# Designing a small binder around a tryptophan on endonuclease YncB

A tryptophan sits in a loop on the surface of endonuclease YncB, a thermonuclease-family protein from Weeksellaceae. Its broad indole ring offers a partner both a flat face to lean on and an NH to hydrogen bond with. The site around it takes in one side of a helix and some neighboring strands, and here a 66-residue minibinder is fitted to it through successive mutations.

The target: MIKFYSLLLILLSSFCFSQYKVTRVIDGDTIEVLNNKKEKIRIRLAEIDCPEKGQNFSAKATKFTNDAVWNKTVEIEITSVDRYGRSIGKVYYNNKYLSAELVKKGLAIVYRKYSKDMKLIDLENKAKLKKIGIWSDPNFVIPEQFRKLKKKN

The starting binder: DESERGFQFNMAHNEFSDDLEAAFEDGIITPERFEDLAQRALERVFSFETLEELEEFLRELLEEIQ

Backbone model:
Amino acid sequence: MIKFYSLLLILLSSFCFSQYKVTRVIDGDTIEVLNNKKEKIRIRLAEIDCPEKGQNFSAKATKFTNDAVWNKTVEIEITSVDRYGRSIGKVYYNNKYLSAELVKKGLAIVYRKYSKDMKLIDLENKAKLKKIGIWSDPNFVIPEQFRKLKKKN
Amino acid sequence: DESERGFQFNMAHNEFSDDLEAAFEDGIITPERFEDLAQRALERVFSFETLEELEEFLRELLEEIQ
Repeated sequence: MIKFYSLLLILLSSFCFSQYKVTRVIDGDTIEVLNNKKEKIRIRLAEIDCPEKGQNFSAKATKFTNDAVWNKTVEIEITSVDRYGRSIGKVYYNNKYLSAELVKKGLAIVYRKYSKDMKLIDLENKAKLKKIGIWSDPNFVIPEQFRKLKKKN
Repeated sequence: DESERGFQFNMAHNEFSDDLEAAFEDGIITPERFEDLAQRALERVFSFETLEELEEFLRELLEEIQ
């Protein structure tokens, strides 16, 4: 009995993700959450890039994330802060990795410059082969390039 | 359905939040007023039954900064 409770406490302490209430889905890869202190934090989803506003599939990516997490409590591992001061995090809901689910549906690309996750790359390759989402559009421009084109114009 | 309703509620909240942020950045409202309006919207956004009720409430909040 006592040994079982001690093992349980050790397991709980090593599974230490912060829980956040999702109050807004800004777009497919950006959400707004409340922490334990009721402070609003914007979270950029790690390892992926969703279509920008004005790109095809942007609204579908936003709807997918909204259906997955809006008005729900999720677990977030904050991994870094980007050059714009945004928190970057891995978001988990219903034992699913949200970035991976978006990639699987062809609603995000893997940020290969900064991601070495072969599971995400494999999911992206499968979506490409099946021409799912973004990959069904032969004229799709990657979001990073789309942003550069908007700035020059 | 419930999925589409939730999406429309979230989009209405986004539009309100964008308008509120623009007013703050333009100096039309104080930081205290911005936080008050943002909090009041957040407290109620999940309680409405219809999109029309939510949109009317959000419009009334924005009218307070006129």

Nothing here has been tested at the bench, so every structure and every change in binding is a model's prediction. Each design is made from the best design so far and compared with it.

At the start, the binder's first helix makes most of the contacts. Its S3 and F7 meet the target's helix, F9 and N10 sit at the tryptophan, W70, and H13, N14 and E21 face the strands. Binder L42, in the second helix, and F46, in a loop, lie near the target's T23.

## The strand at R24 and V25

Under N14S, predicted affinity for the target goes down. The binder's N14 rests against the target's R24 and hydrogen bonds to both R24 and the backbone of V25. Serine keeps only the bond to R24, probably because it is too short to span both partners. Nearby, binder N10 also loses its hydrogen bond to the target's W70. N14 stays.

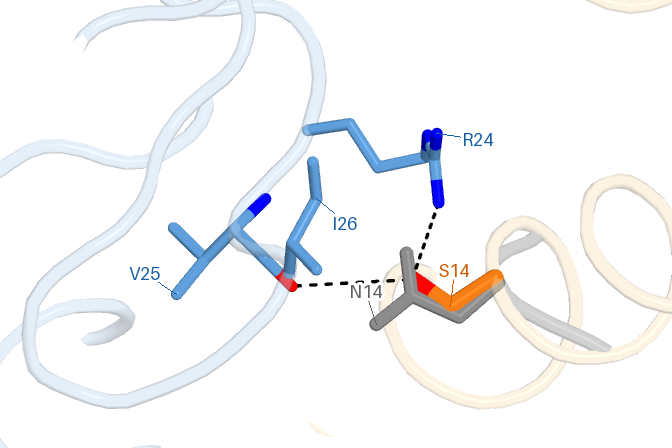
N14S beside the target's R24, V25 and I26, with the old side chain in gray, the new one in orange and target residues in blue. These views use one predicted model apiece and draw its polar contacts as dashes; some don't hold up in repeat predictions, and the text doesn't count them.

With the best design so far as the baseline, S17L/D26N leaves computed affinity about level. On the first helix, leucine settles against the target's R24, which serine only grazes, while binder position 26 has no lasting contact either way. The salt bridge from binder E21 to the target's R42 disappears. A gain and a loss may cancel, or neither may matter much. The pair is not kept.

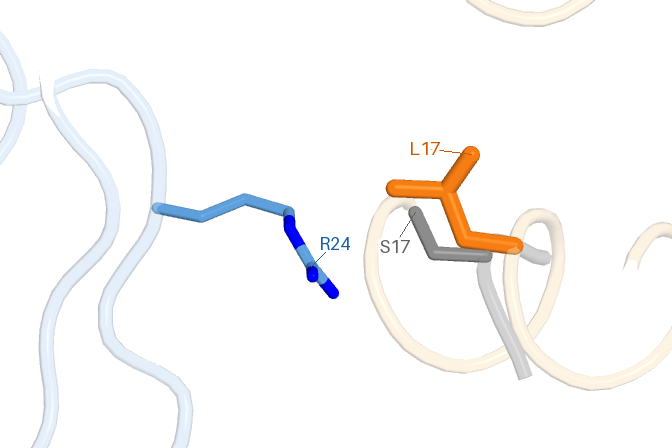
S17L next to the target's R24.

## Between W70 and the target's helix

The modeled complex suggests that N10Q greatly loosens binding. The binder's N10 lies among the target's V25, N66 and W70, hydrogen bonding to the V25 backbone and to both of the others. It thus ties together a strand, a helix and a loop. Glutamine has the same amide on a side chain one carbon longer, yet the variant cannot be placed on the target with confidence. The likely reason is that the amide must sit at just this distance from the helix. N10 stays.

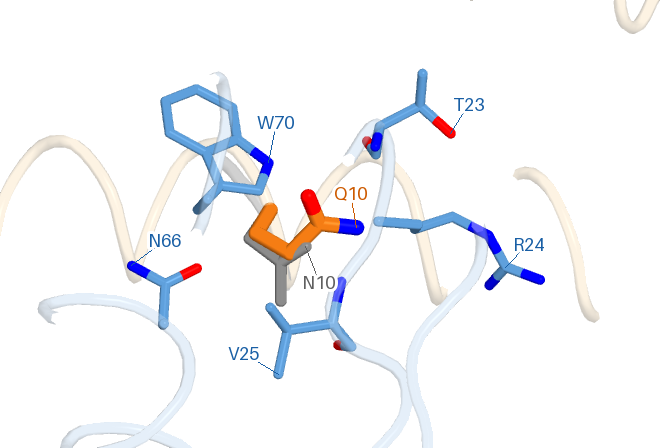
N10Q, overlaid on the earlier design's pose, with the target's T23, R24, V25, N66 and W70.

G6A is expected to improve binding. Glycine, one turn before N10 on the binder, only brushes the target's N66 and W70, whereas alanine's methyl group rests on W70. Alanine also favors a helix more than glycine does, so both a snugger fit and a steadier backbone could contribute. A6 is carried forward.

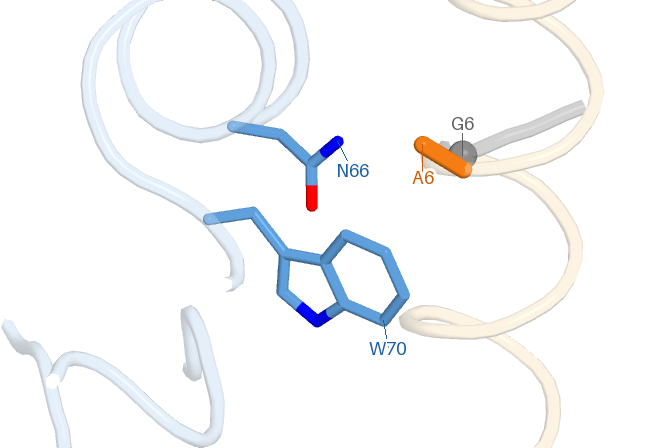
G6A near the target's N66 and W70.

For the F7Y variant, the interface is predicted to bind better. Both rings lie along the target's helix, against T62, K63 and N66, so the contacts do not explain the gain. Tyrosine's hydroxyl may suit these polar surroundings, although no new hydrogen bond appears. Y7 joins A6 in the best design so far.

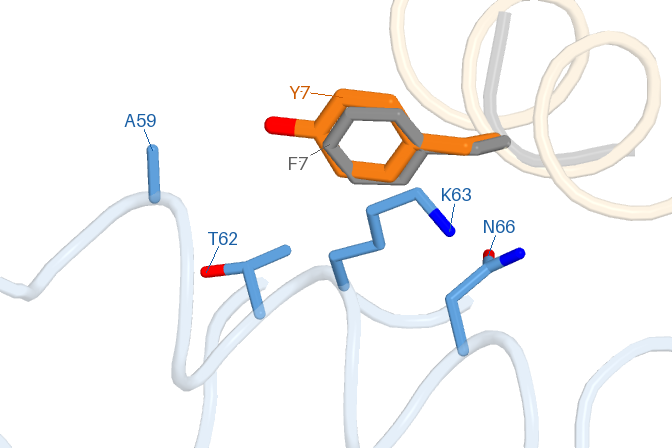
F7Y against the target's A59, T62, K63 and N66.

Under E4L, modeled affinity holds about steady. The binder's E4 is at the fringe of the interface, with only a glancing touch on the target's K63, and leucine makes no regular contact. Opposite charges may look like a useful pair, but these two seem to contribute little. E4 is retained.

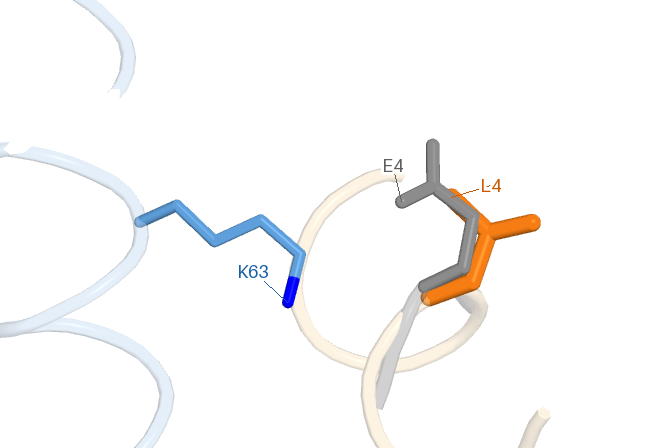
E4L near the target's K63.

Measured against the best design so far, A6G/F24L keeps predicted affinity near baseline. Restoring glycine gives up alanine's fit against the target's W70, while binder position 24 stays clear of the target with either side chain. Since G6A helps on its own, a loss would be reasonable here, and the contacts do not explain its absence. F24L might compensate indirectly, but it is never tried alone. The binder keeps A6 and F24.

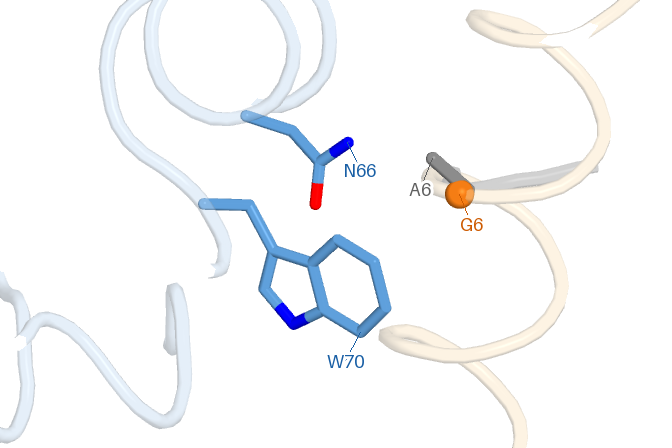
A6G beside the target's N66 and W70.

## Along the V25 backbone and N66

The model suggests that N14V loosens binding. Valine cannot form the hydrogen bonds that the binder's asparagine makes to the target's R24 and V25 backbone, and it only skims those residues. Binder S17 picks up a hydrogen bond to R24, apparently too little to make up the difference. As with serine, losing the bond to the backbone accompanies a worse result. The mutation is dropped.

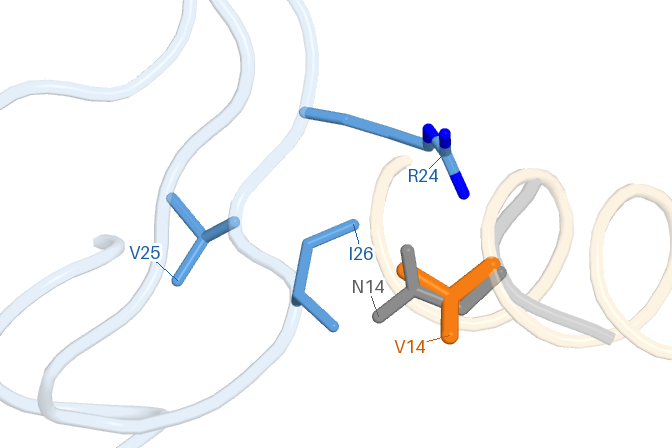
N14V facing the target's R24, V25 and I26.

N10Q, now made in a binder carrying A6 and Y7, is expected to weaken binding sharply. Again no reliable arrangement of the complex emerges. The improvements nearby evidently cannot stand in for asparagine's hydrogen bonds to the target's V25, N66 and W70, and N10 remains.

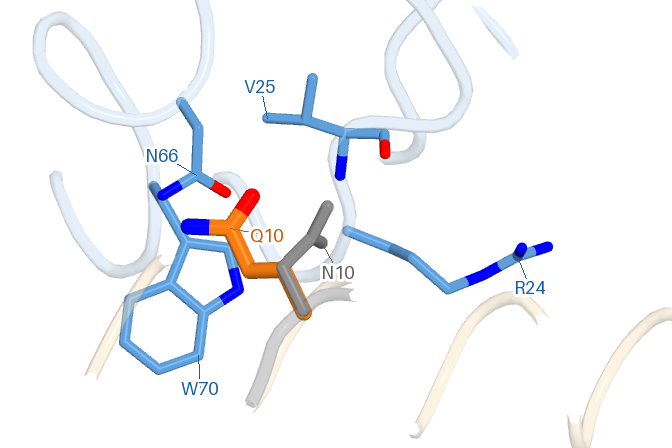
N10Q, superimposed on the earlier design's pose, with the target's R24, V25, N66 and W70.

For the Y7L variant, the modeled interface binds far worse. Leucine still reaches the target's K63 and N66 but loses T62, which both phenylalanine and tyrosine cover. Being hydrophobic seems not to be enough here: this stretch of helix appears to call for the reach and flat surface of a ring. Y7 stays.

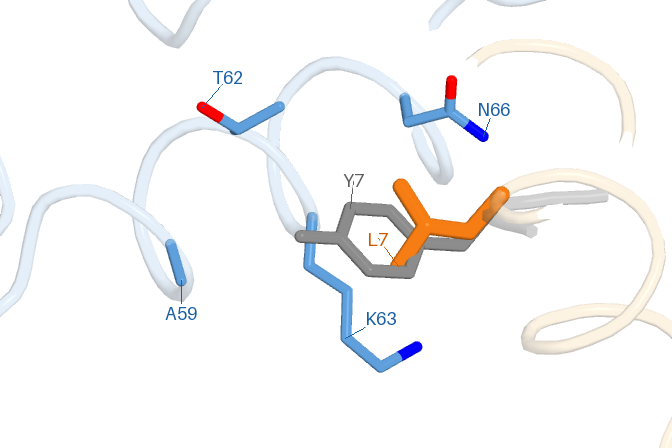
Y7L alongside the target's A59, T62, K63 and N66.

## The flanks of the site, from R42 to W70

Under M11F/E21Y, predicted affinity falls steeply. Both positions are on the binder's first helix, where M11 makes light contact with the target's T62 and E21 forms a salt bridge with its R42. With rings at both, the binder has no trustworthy modeled position. Crowding at 11, loss of the charge at 21, or both could be responsible, and this design cannot separate them. Neither is kept.

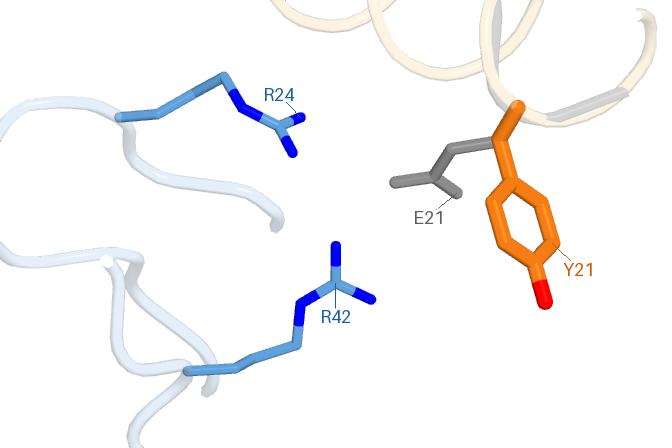
E21Y, set onto the earlier design's pose, near the target's R24 and R42.

Relative to the best design so far, F9K/S17M raises computed affinity. Lysine takes over phenylalanine's contact with the target's W70, a plausible role because its long carbon chain can lie along a ring with the charged tip exposed. Methionine lies against the target's R24, which serine hardly reaches, and binder L42 gains contact with the target's K40.

Neither mutation can claim the credit alone. Leucine at 17 also reaches R24 in S17L/D26N without a net gain, so that contact is no guarantee. K9 and M17 are carried forward together.

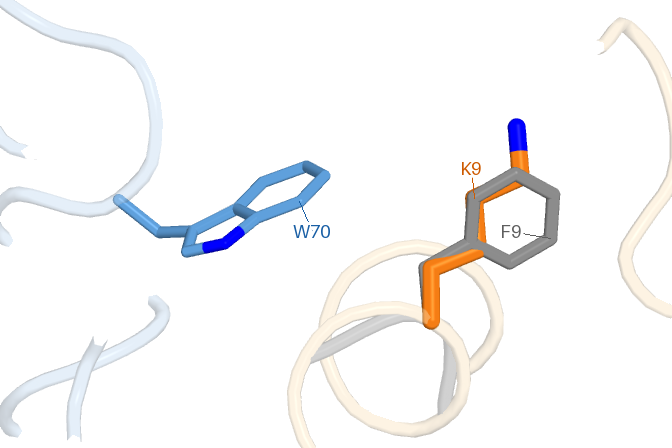
F9K against the target's W70.

The modeled complex suggests that F46V makes little difference to binding. From its loop, the binder's F46 touches the target's T23, W70 and N71. The smaller valine gives up T23 and holds the other two, which implies that a full ring is dispensable on this side of the tryptophan. With no gain from the change, F46 stays.

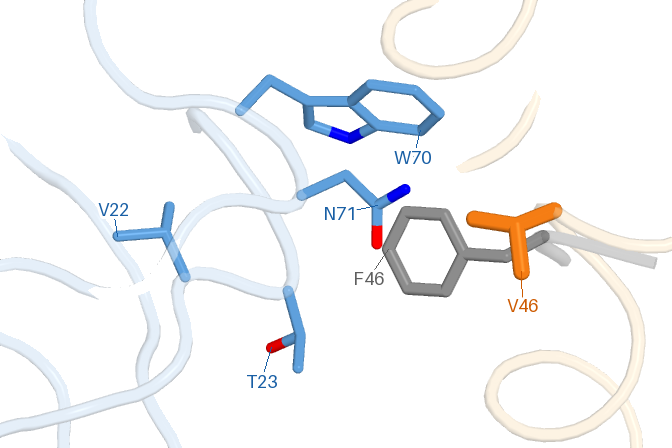
F46V with the target's V22, T23, W70 and N71.

## The strands and their arginines

N14L/F46Y is expected to weaken binding severely, and the model finds no convincing placement for it. Leucine is close to asparagine in size but cannot hydrogen bond to the target's R24 or V25, while tyrosine adds a hydroxyl to the binder loop near W70. The other results at 14 make leucine the likelier cause, though F46Y is not tested separately. Both are discarded.

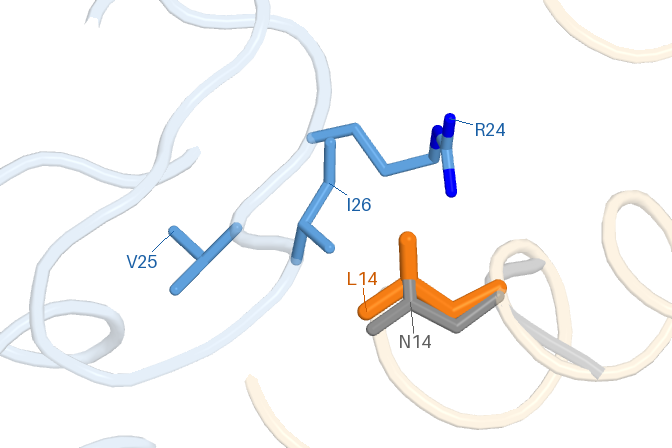
N14L, overlaid on the earlier design's pose, with the target's R24, V25 and I26.

For the E21D variant, the interface is predicted to bind much worse. In the best design so far, the binder's E21 only just reaches the target's R42, and the shorter aspartate has no persistent contact at all. So small a change in contacts does not account for so large a drop, especially as S17L/D26N loses the salt bridge without a net cost. Aspartate's poorer fit in helices may play a part. E21 stays.

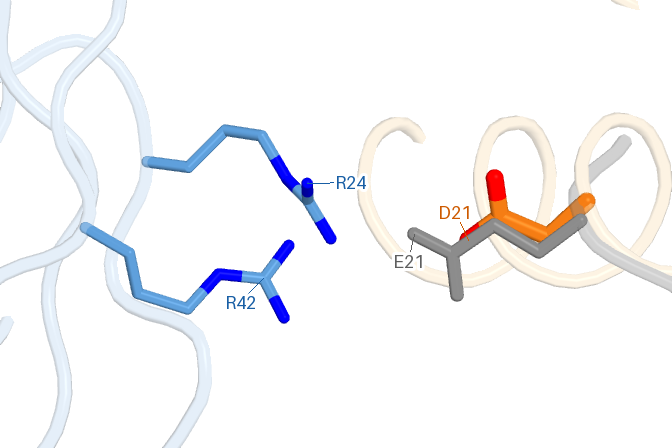
E21D near the target's R24 and R42.

Under N14Y, computed affinity drops a long way, and the binder cannot be confidently positioned. Tyrosine can hydrogen bond, but its hydroxyl sits at the far end of a bulky ring. It probably cannot fit where asparagine's compact amide meets the target's R24 and V25 backbone. N14 is retained.

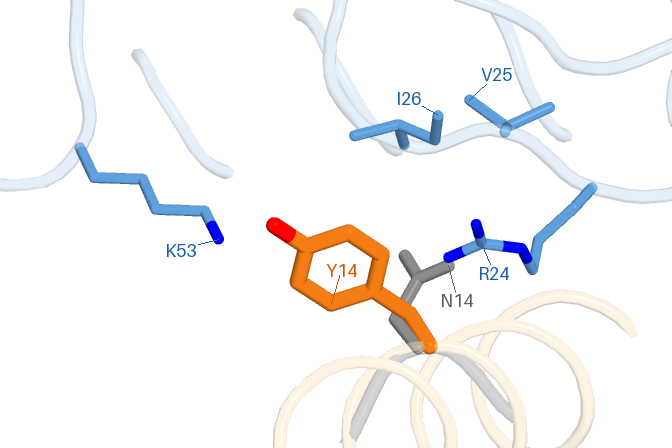
N14Y, superimposed on the earlier design's pose, with the target's R24, V25, I26 and K53.

## What this surface asks of a binder

The best design overall is G6A/F7Y/F9K/S17M. It is predicted to bind far better than the starting binder, and its interface is modeled with confidence.

Its sequence: DESERAYQKNMAHNEFMDDLEAAFEDGIITPERFEDLAQRALERVFSFETLEELEEFLRELLEEIQ

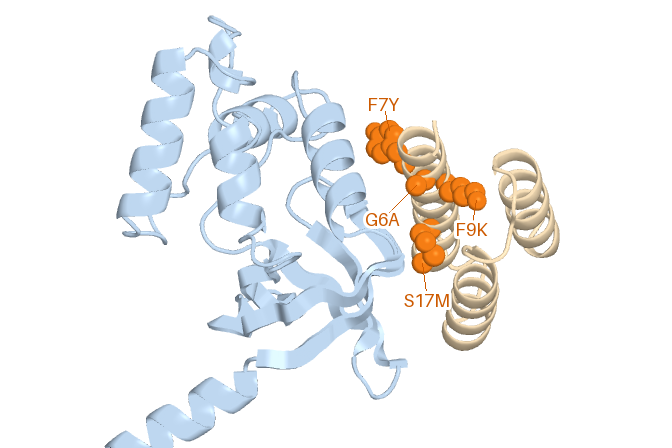
The whole final complex, with the target in pale blue, the binder in pale orange and side chains that differ from the start as orange spheres.

The predictions favor a helix that presents two asparagines, at binder positions 10 and 14, to the backbone of the target's V25. N10 also hydrogen bonds to the target's N66 and W70, and N14 to its R24. Position 7 is best served by an aromatic ring across the target's T62, K63 and N66, with tyrosine ahead of phenylalanine.

Around this core, the model favors alanine at binder position 6 against W70, with some doubt given the neutral A6G/F24L result. It also favors lysine at 9 and methionine at 17 as a pair, lying against W70 and R24. Binder S3, H13 and L42 make contacts too but are never varied. Position 4 tolerates leucine, and 46 tolerates valine.

The changes predicted to hurt are lengthening N10, swapping N14 for a shorter, nonpolar or bulky residue, putting leucine at 7, shortening E21 to aspartate, and placing rings at 11 and 21 together. In these models, even a conservative swap can be costly, and the two asparagines are best left as they are.